Side chain changes in a nanobody against a UPF0033 domain protein

The starting design was a 123-residue nanobody that sat with all three CDR loops against a mostly helical surface of its target, a UPF0033 domain-containing protein from Sutterellaceae. All structures and binding outcomes here were computed predictions, not laboratory measurements.

Target sequence: MLDLRGMACPLPVLRTKKALAKKAAGDVVEVLTDDPHAVPDIRLFCEQSGHILVAQEMQADGKTTKHVVKHRP

Starting nanobody: QVQLVESGGGLVQAGGSLRLSCAASGRTFIIDVMGWFRQAPGKERESVAAIILDIGRTHYADSVKGRFTISRDNSKNTVYLQMNSLKPEDTAVYYCAAYRDNESVSPEDNYYWGQGTQVTVSS

Numbering is sequential along each chain, not by an antibody scheme. The nanobody's Val33 and Ile52 rested on target Pro10, while its Asp32 and Tyr99 covered Leu14. Its Asp54, Asp101 and Glu103 faced a basic patch of Arg15, Lys17 and Lys18, and its Ile55, Arg57 and His59 lay along the target stretch from His37 to Gln48. Each variant changed the nanobody and was compared with the parent sequence, meaning the best design up to that point.

The first variant changed isoleucine 52 to valine, at the CDR2 contact with target Pro10. It was a poorer predicted binder. No reliable pose emerged, but the shorter side chain may have reached the proline less well.

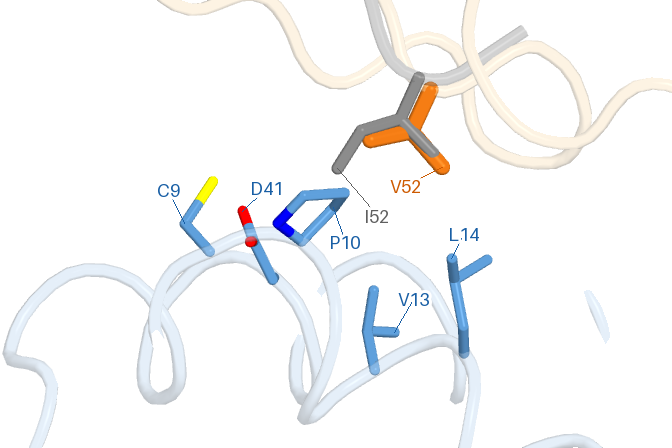
Isoleucine 52 to valine, with the old side chain gray, the new one orange, and target residues including Pro10 and Val13 blue. These views use one predicted model apiece and draw its polar contacts as dashes; the text follows the consensus of the predictions, so the two can differ.

Aspartate 101 to glutamine altered a CDR3 residue that touched target Leu11, formed salt bridges with Arg15 and Lys18, and made a backbone hydrogen bond to Lys18. The predicted loss was large. The nanobody could not be placed with confidence, plausibly because a charge anchoring it to the basic patch was gone.

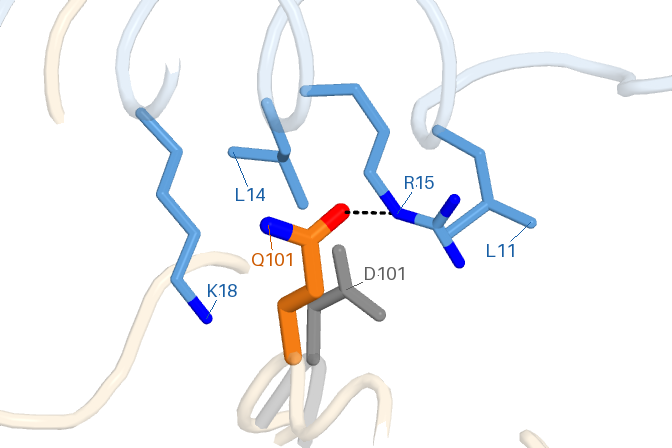
Aspartate 101 to glutamine, near target Arg15 and Lys18.

Aspartate 101 to asparagine replaced the same salt-bridging residue with an amide of nearly identical shape. The predicted effect was strongly negative, and the pose was again uncertain. Since both amide lengths fared badly, the negative charge was probably what mattered.

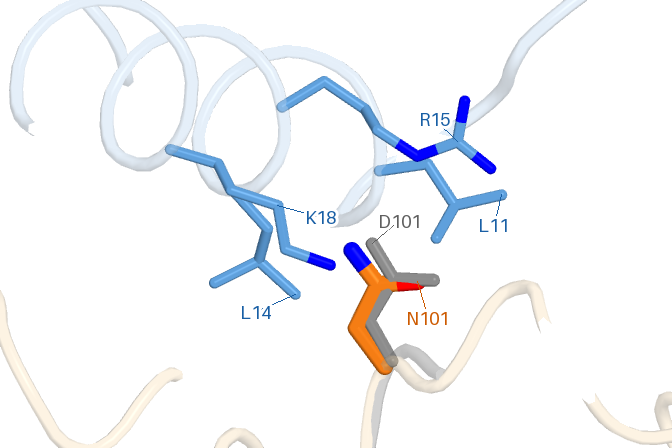
Aspartate 101 to asparagine, near target Arg15 and Lys18.

Aspartate 32 to glutamate lengthened a CDR1 side chain lying against target Leu14. Predicted binding was essentially unchanged, and the parent sequence stayed. Glu32 kept that contact, suggesting room for either length. Elsewhere, nanobody His59 gained a hydrogen bond to Asp41 and Ile55 lost touch with Leu44.

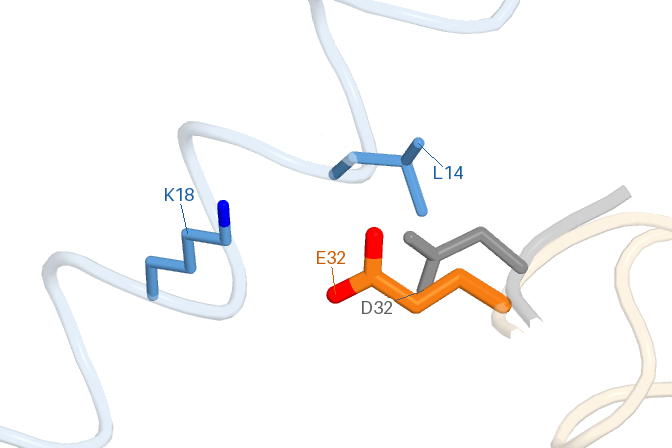
Aspartate 32 to glutamate, beside target Leu14 and Lys18.

Arginine 57 to glutamine replaced a CDR2 residue that lay against target Pro40, Asp41 and Leu44 and formed a salt bridge with Asp41. This was a large predicted gain, and it became the parent sequence. Gln57 hydrogen bonded to the backbone of Asp41 and met Leu44 and Phe45 in a shifted pose. Nanobody Ala50 now reached Pro10 and Ile52 reached Val13, while Ile55 left Leu44 and Gln48 and picked up Lys17. The smaller, neutral side chain seems to have allowed a fit worth more than the salt bridge.

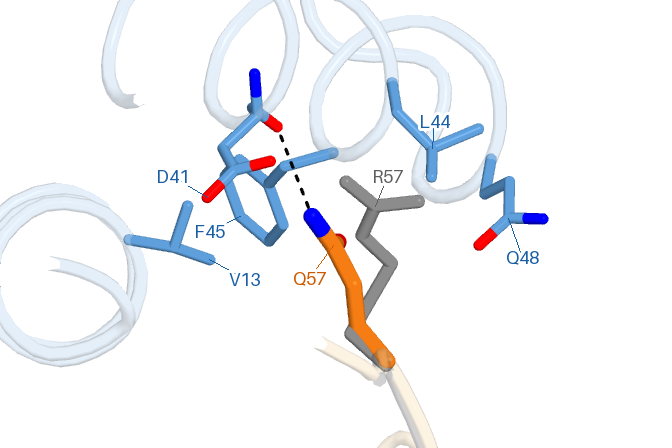
Arginine 57 to glutamine, with the old binder laid onto the new pose, near target Asp41, Leu44 and Phe45.

Tyrosine 99 to serine came together with proline 107 to lysine, both in CDR3. The tyrosine had covered target Leu11 and Leu14, and the proline had touched Met7. The pair made a much poorer predicted binder. Ser99 held no lasting contact and Lys107 met Ala8. Nanobody Asp101 lost its salt bridge to Arg15, although Asp32 gained one to Lys18. Removing the ring from the leucines was a plausible cost, but neither change was tested alone in this parent sequence.

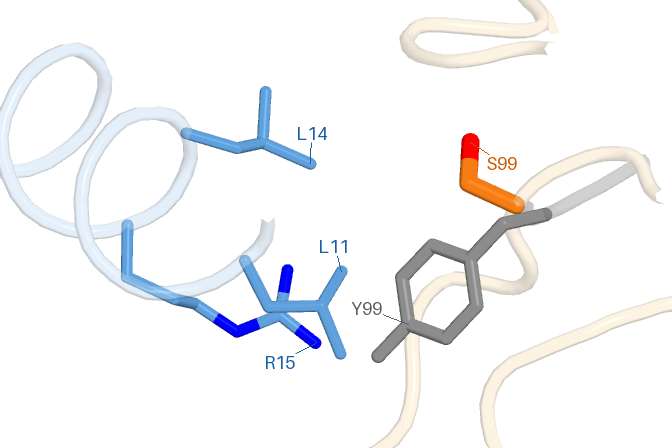
Tyrosine 99 to serine, facing target Leu11, Leu14 and Arg15.

Tyrosine 111 to isoleucine changed a CDR3 residue that only grazed target Leu11. A predicted loss followed. Ile111 made no stable contact, and the nanobody lost both the Glu103 salt bridge to Lys18 and the Pro107 contact with Met7. The tyrosine may have been supporting the loop's shape.

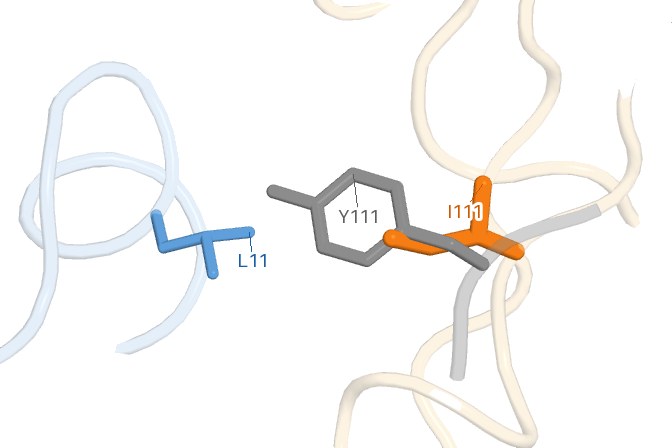
Tyrosine 111 to isoleucine, near target Leu11.

Isoleucine 52 to lysine put a charge where the parent sequence touched target Pro10 and Val13. The predicted effect was strongly negative. There was no dependable pose, perhaps because this nonpolar patch offered nothing to compensate for burying a charge.

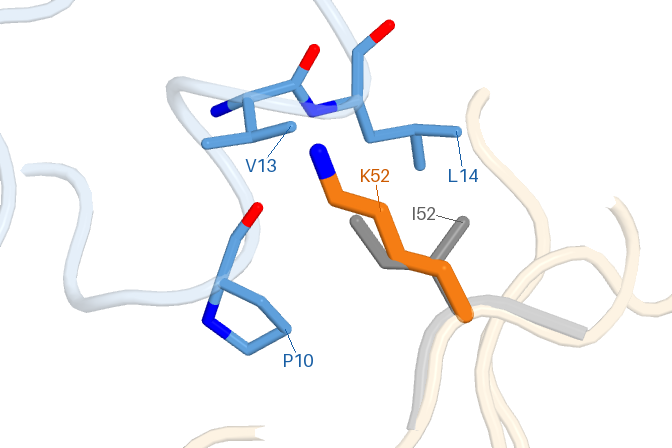
Isoleucine 52 to lysine, laid onto the earlier design's pose, by target Pro10, Val13 and Leu14.

Isoleucine 52 to glutamine offered the same two target residues a neutral, polar side chain. This too was a much poorer predicted binder. Gln52 kept Val13 but lost Pro10. Together with valine and lysine, this suggested that the position needed both hydrophobic character and enough bulk.

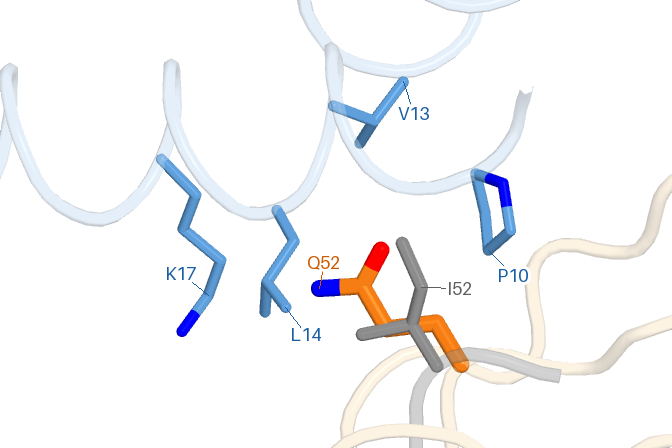
Isoleucine 52 to glutamine, by target Pro10, Val13 and Leu14.

Isoleucine 55 to serine shrank a CDR2 residue that leaned on target Lys17 and Phe45. The result was a large predicted loss. The pose was unresolved, but a small hydroxyl side chain would probably cover little of the phenyl ring or the lysine's carbon chain.

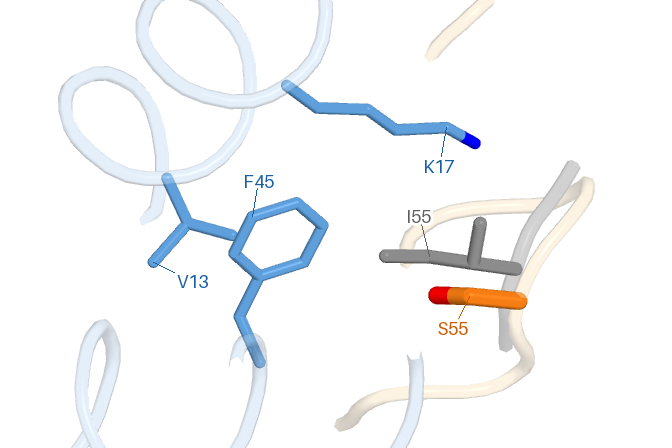
Isoleucine 55 to serine, near target Val13, Lys17 and Phe45.

Isoleucine 30 to serine was paired with proline 107 to valine. Ile30 in CDR1 had no consistent contact, while Pro107 rested on target Met7. The variant was a better predicted binder, and both changes were carried forward. Ser30 also made no consistent contact, Val107 only brushed Met7 and Leu11, and nanobody His59 lost a hydrogen bond to Asp41. These contacts did not explain the gain, and neither change could be credited alone.

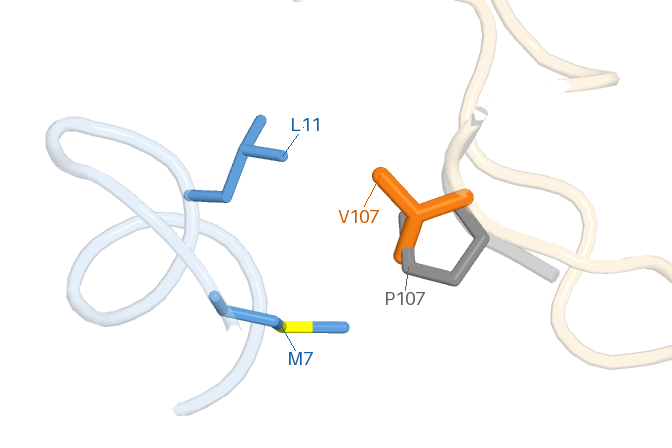
Proline 107 to valine, near target Met7 and Leu11.

Glutamine 57 to glutamate added a charge to the residue that bonded to the target's Asp41 backbone and touched Leu44 and Phe45. The predicted loss was large, with no trustworthy pose. Glutamate lacks the amide's hydrogen bond donor and may also have been repelled by Asp41.

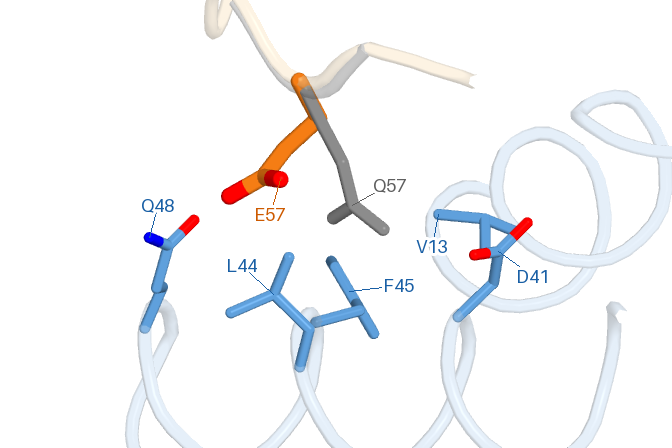
Glutamine 57 to glutamate, laid onto the earlier design's pose, near target Asp41, Leu44 and Phe45.

Tyrosine 99 to tryptophan enlarged the ring over target Leu11 and Leu14. It gave a much poorer predicted binder. Trp99 still touched both leucines, but nanobody Glu103 lost its contacts with Arg15 and Lys18, while Asp32 gained a salt bridge to Lys18. The bulkier ring may have disturbed the way CDR3 met the basic patch.

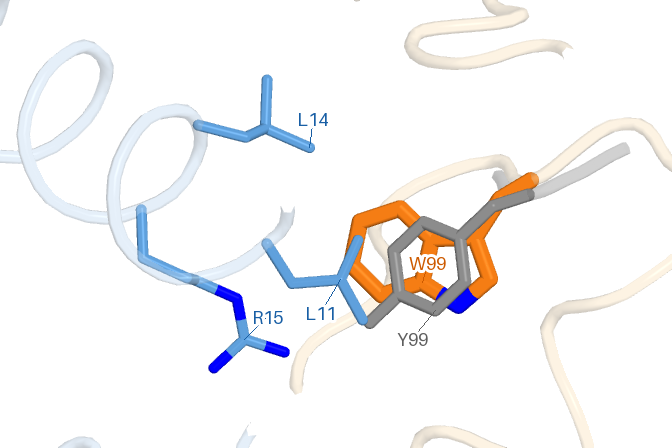
Tyrosine 99 to tryptophan, facing target Leu11, Leu14 and Arg15.

Aspartate 32 to glutamate was combined with glutamine 57 to arginine, altering the contact with target Leu14 and those with Asp41, Leu44 and Phe45, respectively. The predicted effect was strongly negative, and the complex had no well-defined pose. Arginine was the likelier cause, since earlier single changes had shown Glu32 to be neutral and glutamine much preferred at 57.

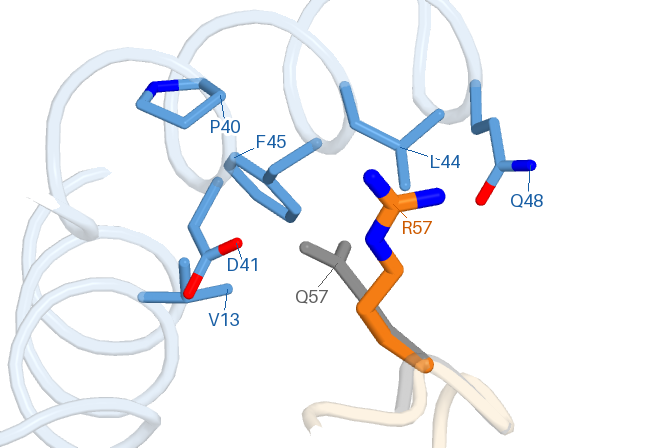
Glutamine 57 to arginine, laid onto the earlier design's pose, near target Pro40, Asp41, Leu44 and Phe45.

Histidine 59 to glycine removed a CDR2 side chain that touched target Cys9 and His37. Predicted binding stayed about level, and the change was not kept. Gly59 barely reached Cys9, so the histidine's contacts had apparently contributed little.

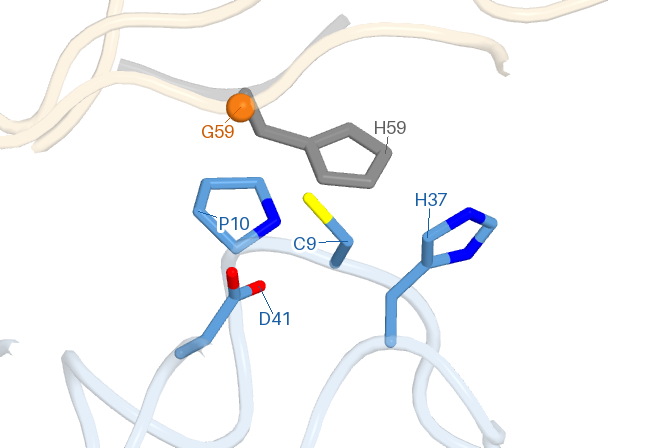
Histidine 59 to glycine, beside target Cys9 and His37.

Valine 107 to lysine replaced a residue in light contact with target Met7 and Leu11. The predicted effect was negative. Lys107 found no regular partner, and target Lys18 traded its salt bridge from nanobody Glu103 to Asp32. An added positive charge may have unsettled this acidic loop.

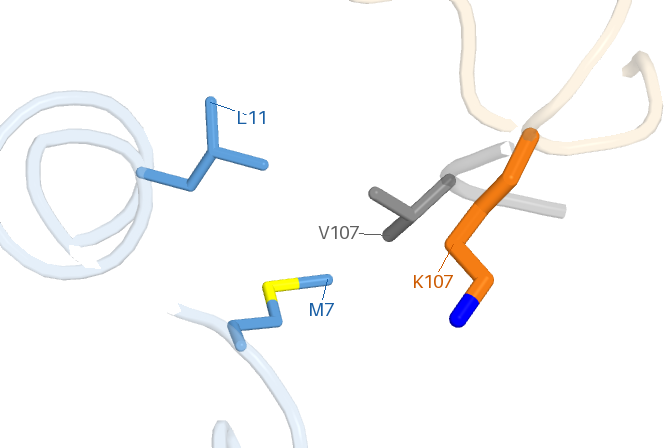
Valine 107 to lysine, near target Met7 and Leu11.

Histidine 59 to phenylalanine put a nonpolar ring at the contact with target Cys9 and His37. This brought a predicted gain and was kept. Phe59 retained Cys9, gave up His37 and added Pro10, Val13 and Asp41, while nanobody Val107 settled against Leu11. The phenyl ring probably covered hydrophobic surface that neither histidine nor glycine had used well.

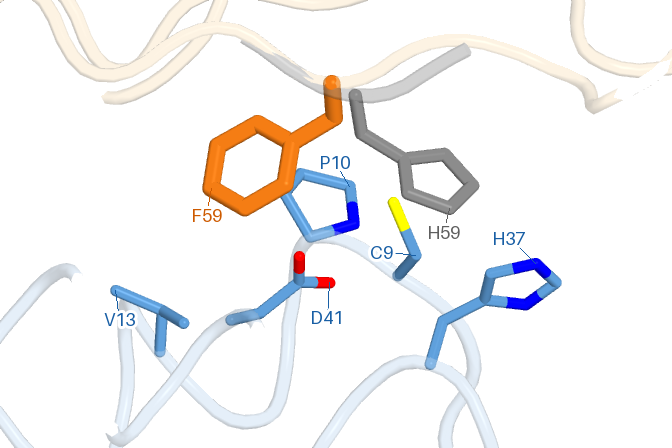
Histidine 59 to phenylalanine, among target Cys9, Pro10, Val13, His37 and Asp41.

That variant was the best overall, a much better predicted binder than the start, with a confidently modelled interface. It carried isoleucine 30 to serine, arginine 57 to glutamine, histidine 59 to phenylalanine and proline 107 to valine.

Final nanobody: QVQLVESGGGLVQAGGSLRLSCAASGRTFSIDVMGWFRQAPGKERESVAAIILDIGQTFYADSVKGRFTISRDNSKNTVYLQMNSLKPEDTAVYYCAAYRDNESVSVEDNYYWGQGTQVTVSS

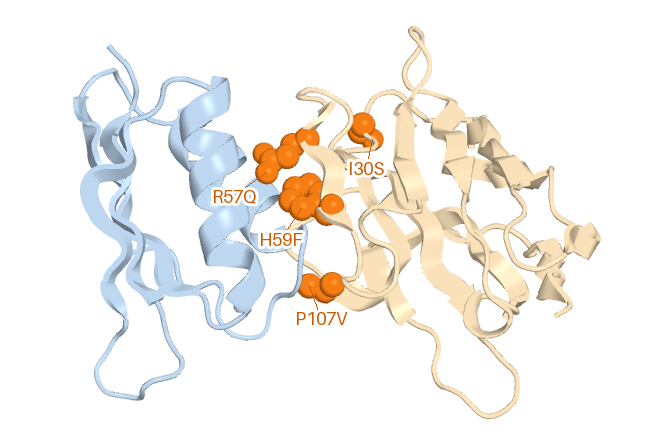
The final complex, with the target pale blue, the nanobody pale orange and the side chains that differ from the start as orange spheres.

Against this target, the predictions favored a hydrophobic center with acidic residues alongside. On the nanobody, that meant isoleucine at 52 and phenylalanine at 59 over target Pro10 and Val13, isoleucine at 55 against Lys17 and Phe45, and tyrosine at 99 over Leu11 and Leu14. They favored a negative charge at 101 for target Arg15 and Lys18, accompanied by salt bridges from nanobody Asp54 and Glu103, which were never varied. At 57 they preferred neutral glutamine, bonded to the Asp41 backbone, over either arginine or glutamate.

The predictions argued against smaller or polar replacements at 52 and 55, amides at 101, tryptophan at 99 and lysine at 107. They also favored keeping tyrosine over isoleucine at 111, even though it hardly reached the target.